Engineer: The target is an Hpt domain-containing protein from Paeniglutamicibacter.

Target sequence: MHTPPTAPLMGLTDTMAGVAREDSPMPTLPSPNGQPLVDFAVLRELEQQVDDPSIVVGFVHDFVDLWESRYERLAQALDPLDPDTALDALISIRTAAAMAGAVRLAGDARELGEAVKRGDEAEAVDLLPGLEVCGRQTLLELQERYPKPKEQG

Starting minibinder sequence: DASKDFDRLFGILNKMVDKNQMNKDFAKNLLVLTREYREFIKSSGGPESDFTEEDLEDLAKKLEKKLQ

Folding the sequences together gives this model.
Amino acid sequence: MHTPPTAPLMGLTDTMAGVAREDSPMPTLPSPNGQPLVDFAVLRELEQQVDDPSIVVGFVHDFVDLWESRYERLAQALDPLDPDTALDALISIRTAAAMAGAVRLAGDARELGEAVKRGDEAEAVDLLPGLEVCGRQTLLELQERYPKPKEQG
Amino acid sequence: DASKDFDRLFGILNKMVDKNQMNKDFAKNLLVLTREYREFIKSSGGPESDFTEEDLEDLAKKLEKKLQ
Repeated sequence: MHTPPTAPLMGLTDTMAGVAREDSPMPTLPSPNGQPLVDFAVLRELEQQVDDPSIVVGFVHDFVDLWESRYERLAQALDPLDPDTALDALISIRTAAAMAGAVRLAGDARELGEAVKRGDEAEAVDLLPGLEVCGRQTLLELQERYPKPKEQG
Repeated sequence: DASKDFDRLFGILNKMVDKNQMNKDFAKNLLVLTREYREFIKSSGGPESDFTEEDLEDLAKKLEKKLQ
């Protein structure tokens, strides 16, 4: 696929498919099952686990800086479906999300990965817009809530 | 560039997991992911990673200890 494909319809213009931001805050919900968008206790624990908390600060900055690349690699691997590349991209997203406490993003990425494992390309493509929205919301939350170095005293 | 993305994350994980106690839910999630990646590398026949299957197994064992 070296030709720039007719921009895969990746749903770039399909913004209303339940991923609309303003009227559908549901994806981020501190829902009854208690899943916030980001559980900042996770990052706080990581800071306490390392000798140099700046490692965690750097990780969060990289999370923000690399999201677009992570998403684009995944999206390109779904059109046409390249299962190995898609799963690799998804494992990277899931691992970064788990480390950041981004519980919703990790769950979305796991669900999409299960579709890829089943070879269900249509389902994987259908799930992609929700994952993209969740990832951008995660970025904003991290940028708003975790930009500062954590001090202990 | 995301091409070495998992390697970057893995390096951070190795630094974190060697030190202290870790939240068990966090360790469980990372253990699942580490094992999935190792199985993925085994099945695909060739890693894009700078980390070996042995490195991933070592991380998995360290994470297993956090769960005990």

Analyst: Every structure here is computed, and every gain, loss or neutral effect is an estimate rather than a measurement.

Engineer: The first trial is A2V/D5T/R8L/N20V. Is it predicted to hold the target more tightly?

Analyst: Seemingly not; its grip loosens greatly. In the starting template, helix 1 uses A2 to graze target R73, D5 to form a salt bridge with R70, and R8 to lean on L66. Loop residue N20 meets target Q49. The variant has no reliable placement, so losing the salt bridge is only one possible cause.

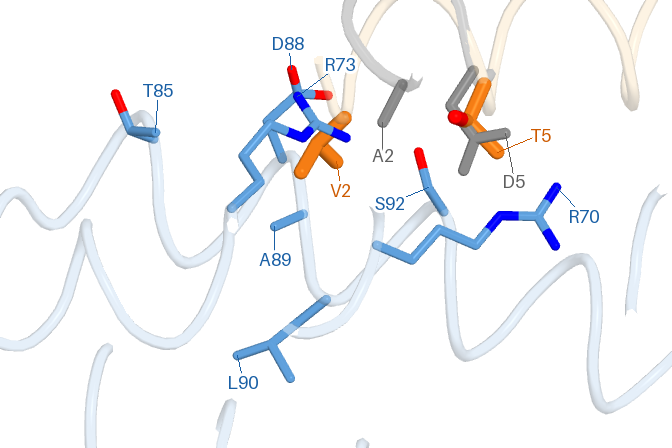
D5T and A2V overlaid on the earlier pose near target R70, R73 and D88, with old side chains gray, new ones orange and target residues blue. Only one of the repeated predictions is pictured each time, with dashes for its possible hydrogen bonds; the text counts only contacts that most of the models share.

Engineer: What is the predicted net effect of Q21K?

Analyst: Essentially none, so the template stays. Either side chain at this loop position only brushes target Q49. Binder P47 gains contact with target D88, without evident benefit.

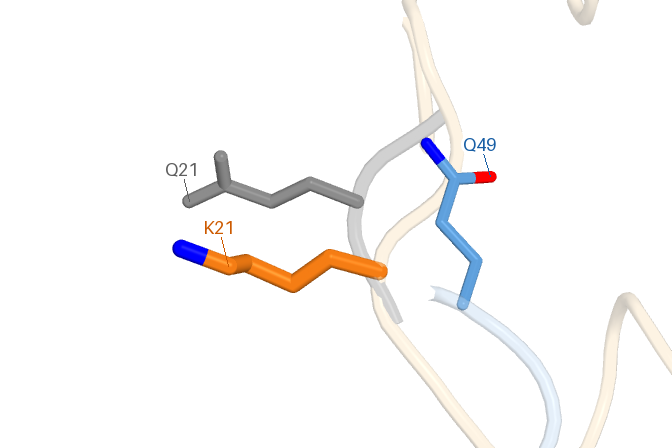
Q21K beside target Q49.

Engineer: Is A2Q/D5W/N20E/F40K a predicted upgrade or downgrade?

Analyst: A large downgrade, with no dependable pose. The template's A2, D5 and N20 all change, while F40 in helix 2, which lies across target D84, L87, D88 and I91, trades its ring for a charge. No substitution can be singled out.

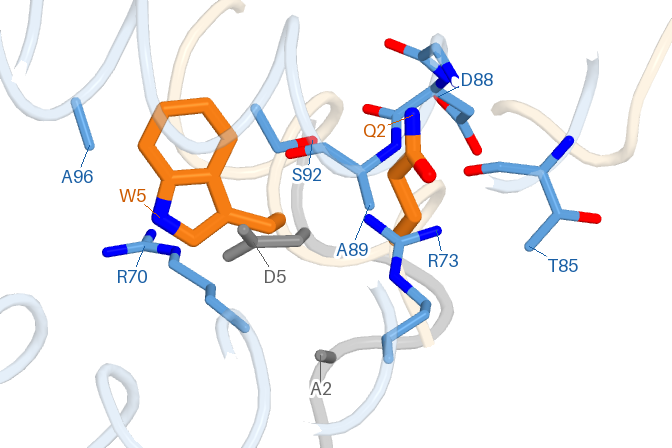
D5W and A2Q overlaid on the earlier pose near target R70, R73 and S92.

Engineer: Does F6D hold on more tightly in the model?

Analyst: Seemingly not; its grip loosens. F6 in helix 1 rests against target I91 and T95. The variant's placement is uncertain, but a negative charge plausibly suits neither that surface nor the nearby target D88.

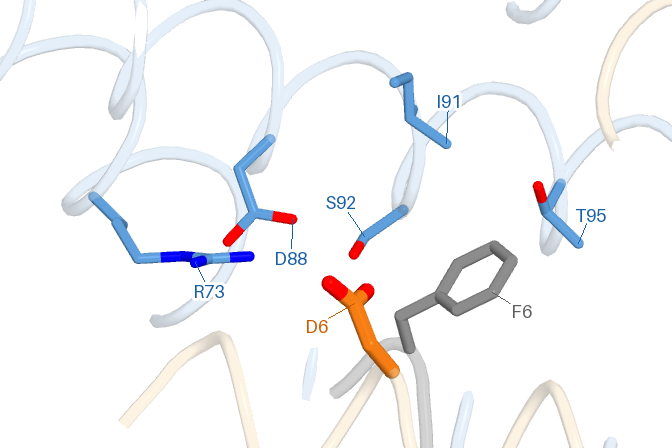
F6D overlaid on the earlier pose near target D88, I91 and T95.

Engineer: What net effect is expected from K19L/F26M/L33S/E36Q?

Analyst: A large loss, with no trustworthy pose. This removes the salt bridges from K19 in helix 1 to target D51 and from E36 in helix 2 to target R94. Also in helix 2, it replaces F26, which sits against target V42, L46 and M99, and L33, which meets R94 and T95. Any of these could matter.

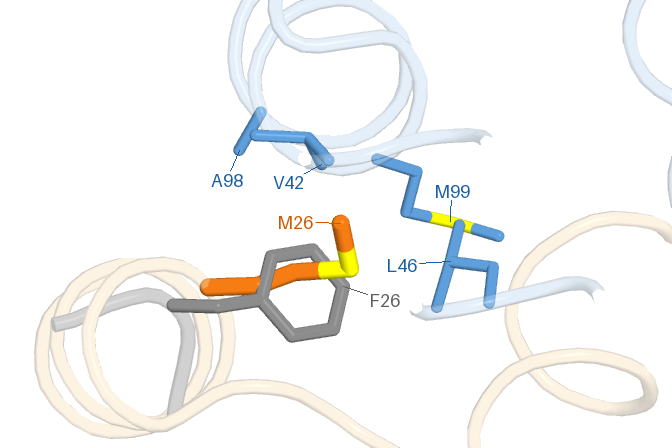
F26M overlaid on the earlier pose near target V42, L46 and M99.

Engineer: Is D1Q/D5N/M16I/F26M an upgrade or a downgrade, as modelled?

Analyst: A large downgrade, again without a credible placement. Terminal D1 only skims target L66, but D5 loses the charge that pairs with target R70, M16 in helix 1 becomes branched beside target L46, and F26 loses its ring. Their effects cannot be separated.

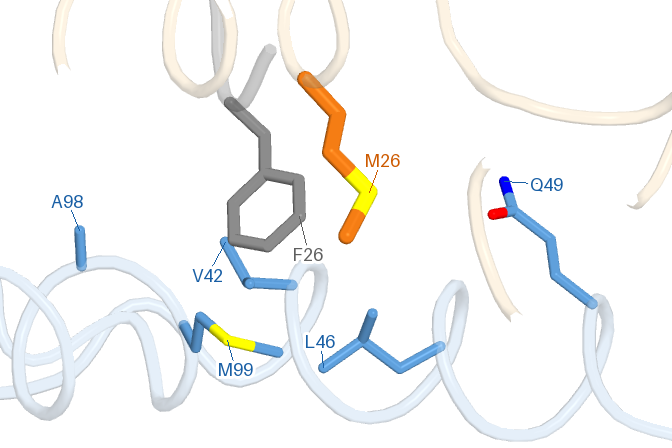
F26M with target V42, L46, A98 and M99.

Engineer: Is D7K expected to grip more tightly?

Analyst: Seemingly yes, and it becomes the template. Neither side chain at this helix 1 position keeps a contact with the target, but neighboring R8 gains a salt bridge with target D62. The charge reversal may act indirectly, perhaps by freeing R8 from attraction to D7.

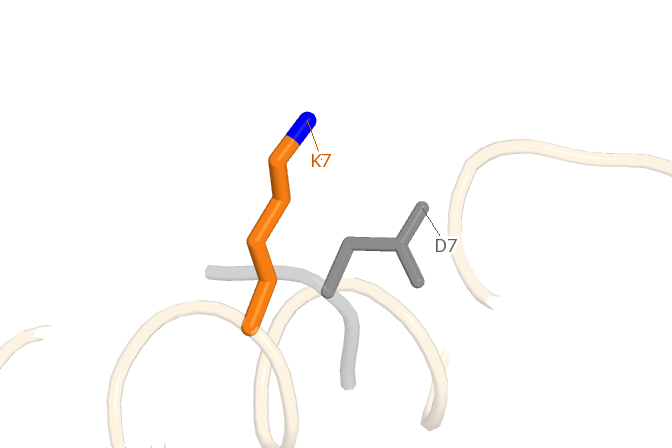
D7K, with no target residue close enough to be drawn.

Engineer: What does L30H do to predicted binding overall?

Analyst: It gives a net gain and is carried forward. In helix 2, L30 hardly reaches target A98 and M99, whereas histidine settles against A98. Binder A2 also picks up target D88, though F6 loosens from target T95 and F26 from M99. The flat ring may fit better over the small alanine.

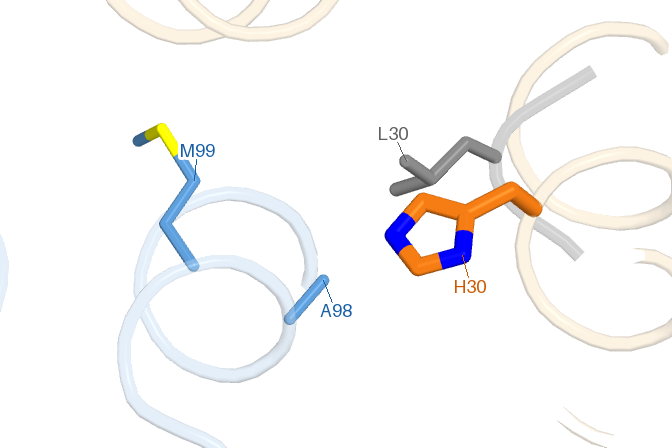
L30H beside target A98 and M99.

Engineer: Does K4P come out as an upgrade or a downgrade?

Analyst: A large predicted downgrade. Neither residue makes lasting target contact, but proline lacks a backbone NH and may distort the start of helix 1. The pose shifts, and despite new contacts with target T95 and M99, binder A2 loses its packing and backbone hydrogen bond with target D88.

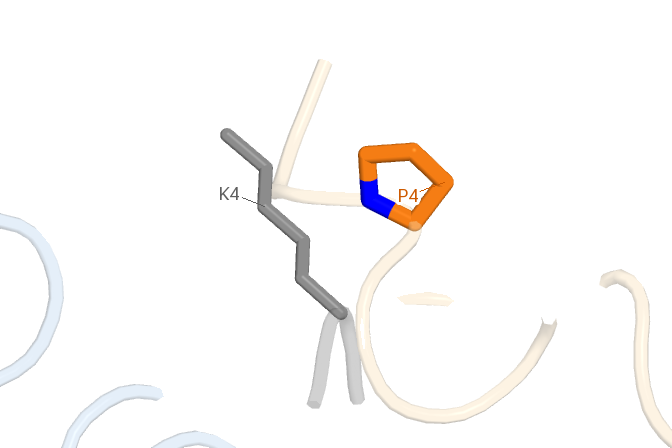
K4P, with the old binder overlaid on the new pose and no target residue close enough to be drawn.

Engineer: Does A2K/R8A/Y37I/F40Y hold on more tightly in the prediction?

Analyst: Seemingly not; its grip loosens greatly. K2 swaps a backbone hydrogen bond to target D88 for a salt bridge, but approaches the like-charged R73. A8 keeps touching target F59 and gives up the bridge to D62. In helix 2, I37 still meets target I91, while Y40 hydrogen-bonds to D88 and leaves D84. The new polar contacts apparently fail to offset the combined costs.

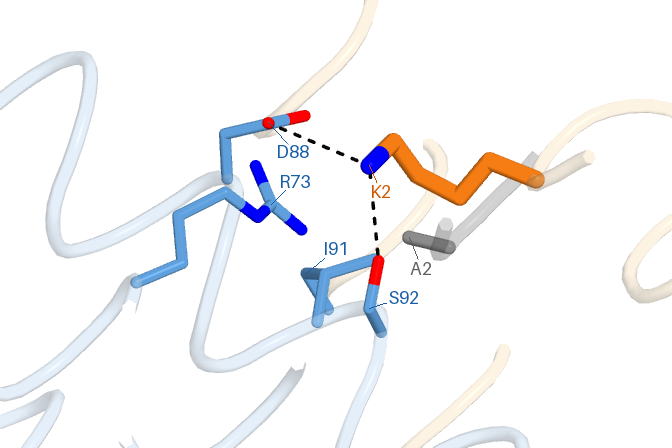
A2K near target R73, D88 and S92, with the old binder overlaid on the new pose.

Engineer: What is the computed net effect of D5E?

Analyst: A large loss. Glutamate keeps the salt bridge with target R70, but loses aspartate's hydrogen bond to S92 and its fit against S92 and T95. Binder N23 also loses a backbone hydrogen bond to target E45. Charge alone seems insufficient here; the shorter side chain probably seats helix 1 better.

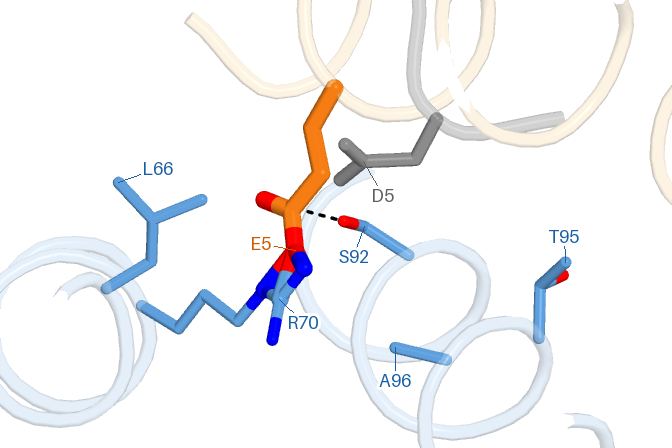
D5E near target R70, S92 and T95.

Engineer: Is F6T/I12F/Q21K/L33I expected to be an upgrade or a downgrade?

Analyst: An upgrade, and all of it enters the template. F6 by now only grazes target T95, whereas T6 hydrogen-bonds to D88. In helix 1, F12 extends isoleucine's contact with target F59 to I55 and M99. I33 adds target T95 to R94, while K21 loses glutamine's backbone hydrogen bond to Q49. The pose shifts, bringing binder L9 against target S92 and A96. Fuller hydrophobic coverage is a plausible explanation, but no substitution earns the credit alone.

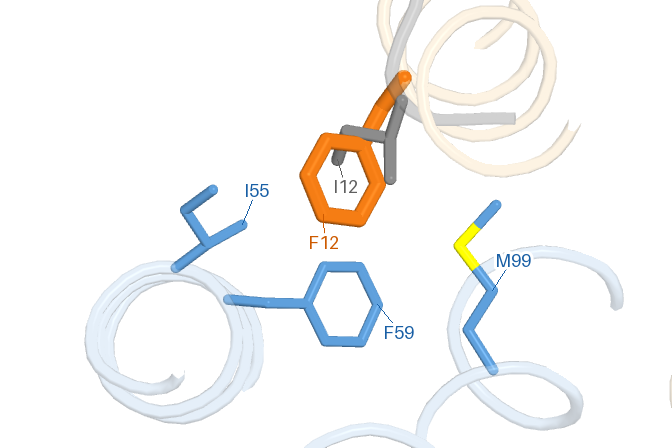
I12F near target I55, F59 and M99, with the old binder overlaid on the new pose.

Engineer: Is S3L/F12H/N20I/V32Y modelled to grip more tightly?

Analyst: Seemingly not; its grip loosens greatly. H12 retains target F59 but loses I55 and M99, perhaps being too small and polar for that patch. I20 keeps the loop's contacts with target Q49 and V50. Position 3 in helix 1 trades a faint touch on target D88 for one on R73, and position 32 in helix 2 loses its faint touch on R94. Suspicion falls on F12H, but it is not isolated.

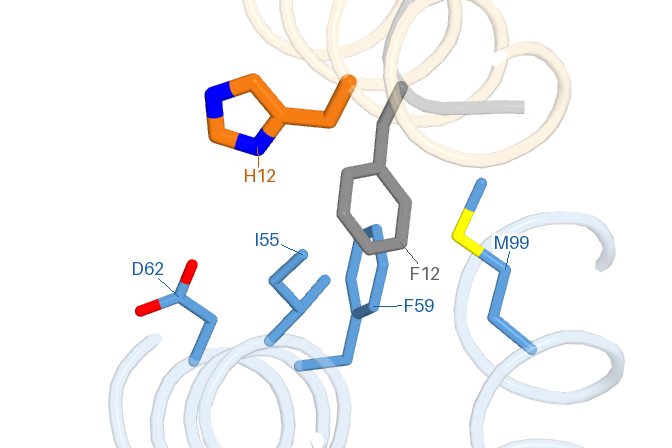
F12H near target I55, F59 and M99.

Engineer: What net effect is predicted for A2M/N23H/I33V/E36Q?

Analyst: A large loss, and the pose becomes unreliable. In the template, A2 rests on target R73, loop residue N23 hydrogen-bonds to E45, and I33 covers R94 and T95. E36 bridges to target R94 and K117, although it lies near the like-charged E114. Neutralizing it may hurt, but so may the other changes.

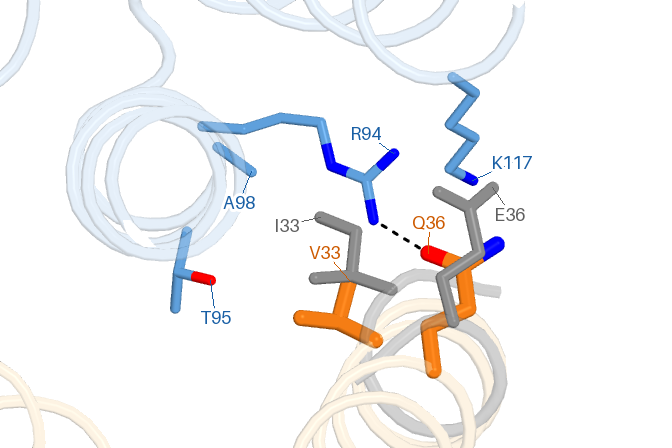
I33V and E36Q near target R94, T95 and K117.

Engineer: Is N23Y alone a predicted upgrade or downgrade?

Analyst: A large downgrade. Tyrosine exchanges the hydrogen bond to target E45 for packing against L46. The pose shifts, and binder H30 leaves target M99, despite new contacts elsewhere. This loop position probably needs a compact polar group.

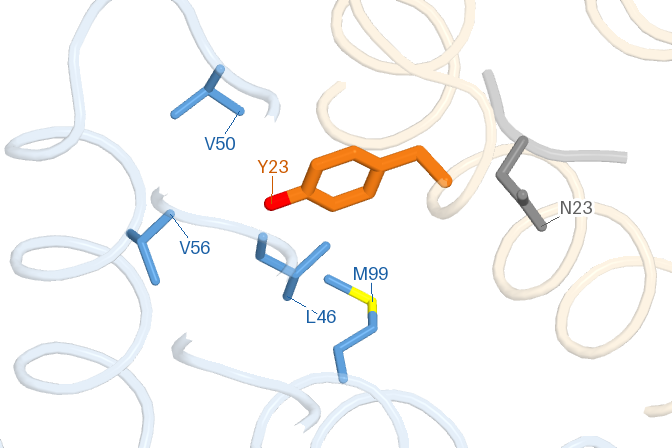
N23Y near target L46, V50 and M99, with the old binder overlaid on the new pose.

Engineer: Is F26Q expected to hold on more tightly?

Analyst: Seemingly not; its grip loosens greatly. Phenylalanine nestles among target V42, L46 and M99, while glutamine only skims V42 and E45. Binder I33 also loses target T95. This greasy patch appears to need a large hydrophobic side chain.

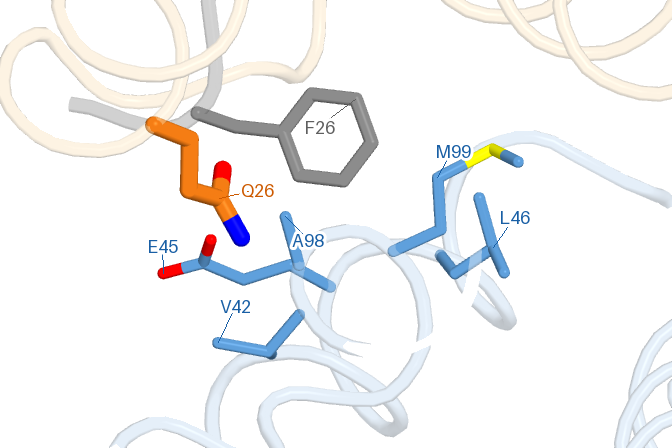
F26Q near target V42, E45, L46 and M99.

Engineer: What is the modelled net effect of F40L?

Analyst: About none, so the template stays. Leucine keeps target D84, L87 and D88 but misses I91. Elsewhere, binder M16 gains target V50 and H30 gains T95, while D5 loses its hydrogen bond to S92 and I33 leaves T95. The ring seems dispensable here.

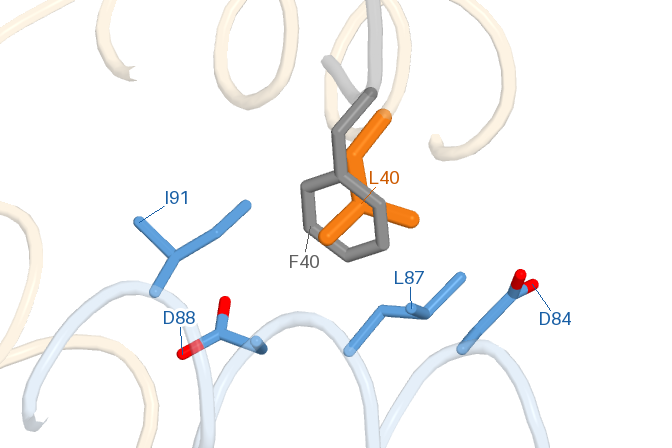
F40L near target D84, L87, D88 and I91.

Engineer: Which design is best overall?

Analyst: The one carrying F6T/D7K/I12F/Q21K/L30H/L33I. It is predicted to bind far better than the start, with a confidently modelled interface.

Final sequence: DASKDTKRLFGFLNKMVDKNKMNKDFAKNHLVITREYREFIKSSGGPESDFTEEDLEDLAKKLEKKLQ

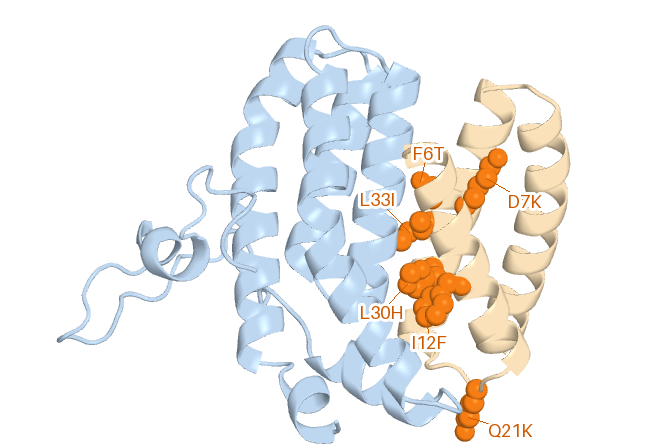
The final complex, with the target pale blue, the binder pale orange and side chains that differ from the start as orange spheres.

Engineer: What does this target want from a binder?

Analyst: The predictions favor hydrophobic coverage from both helices. Binder L9, F12, L13, M16 and F26 cover the surface formed by target V42, L46, I55, F59, A96 and M99, with F26 the best supported by a single substitution. Binder F10, I33, Y37 and F40 line the target helix from L87 to T95, and leucine does about as well at 40. Histidine is favored over leucine at 30, against target A98, and lysine over aspartate at 7, apparently indirectly.

Around that core, they favor short polar side chains: D5 for target R70 and S92, and N23 for E45. Binder T6 with target D88, and E36 with R94 and K117, also fit, though neither is tested alone. They disfavor proline at 4, glutamate at 5, aspartate at 6, tyrosine at 23 and glutamine at 26.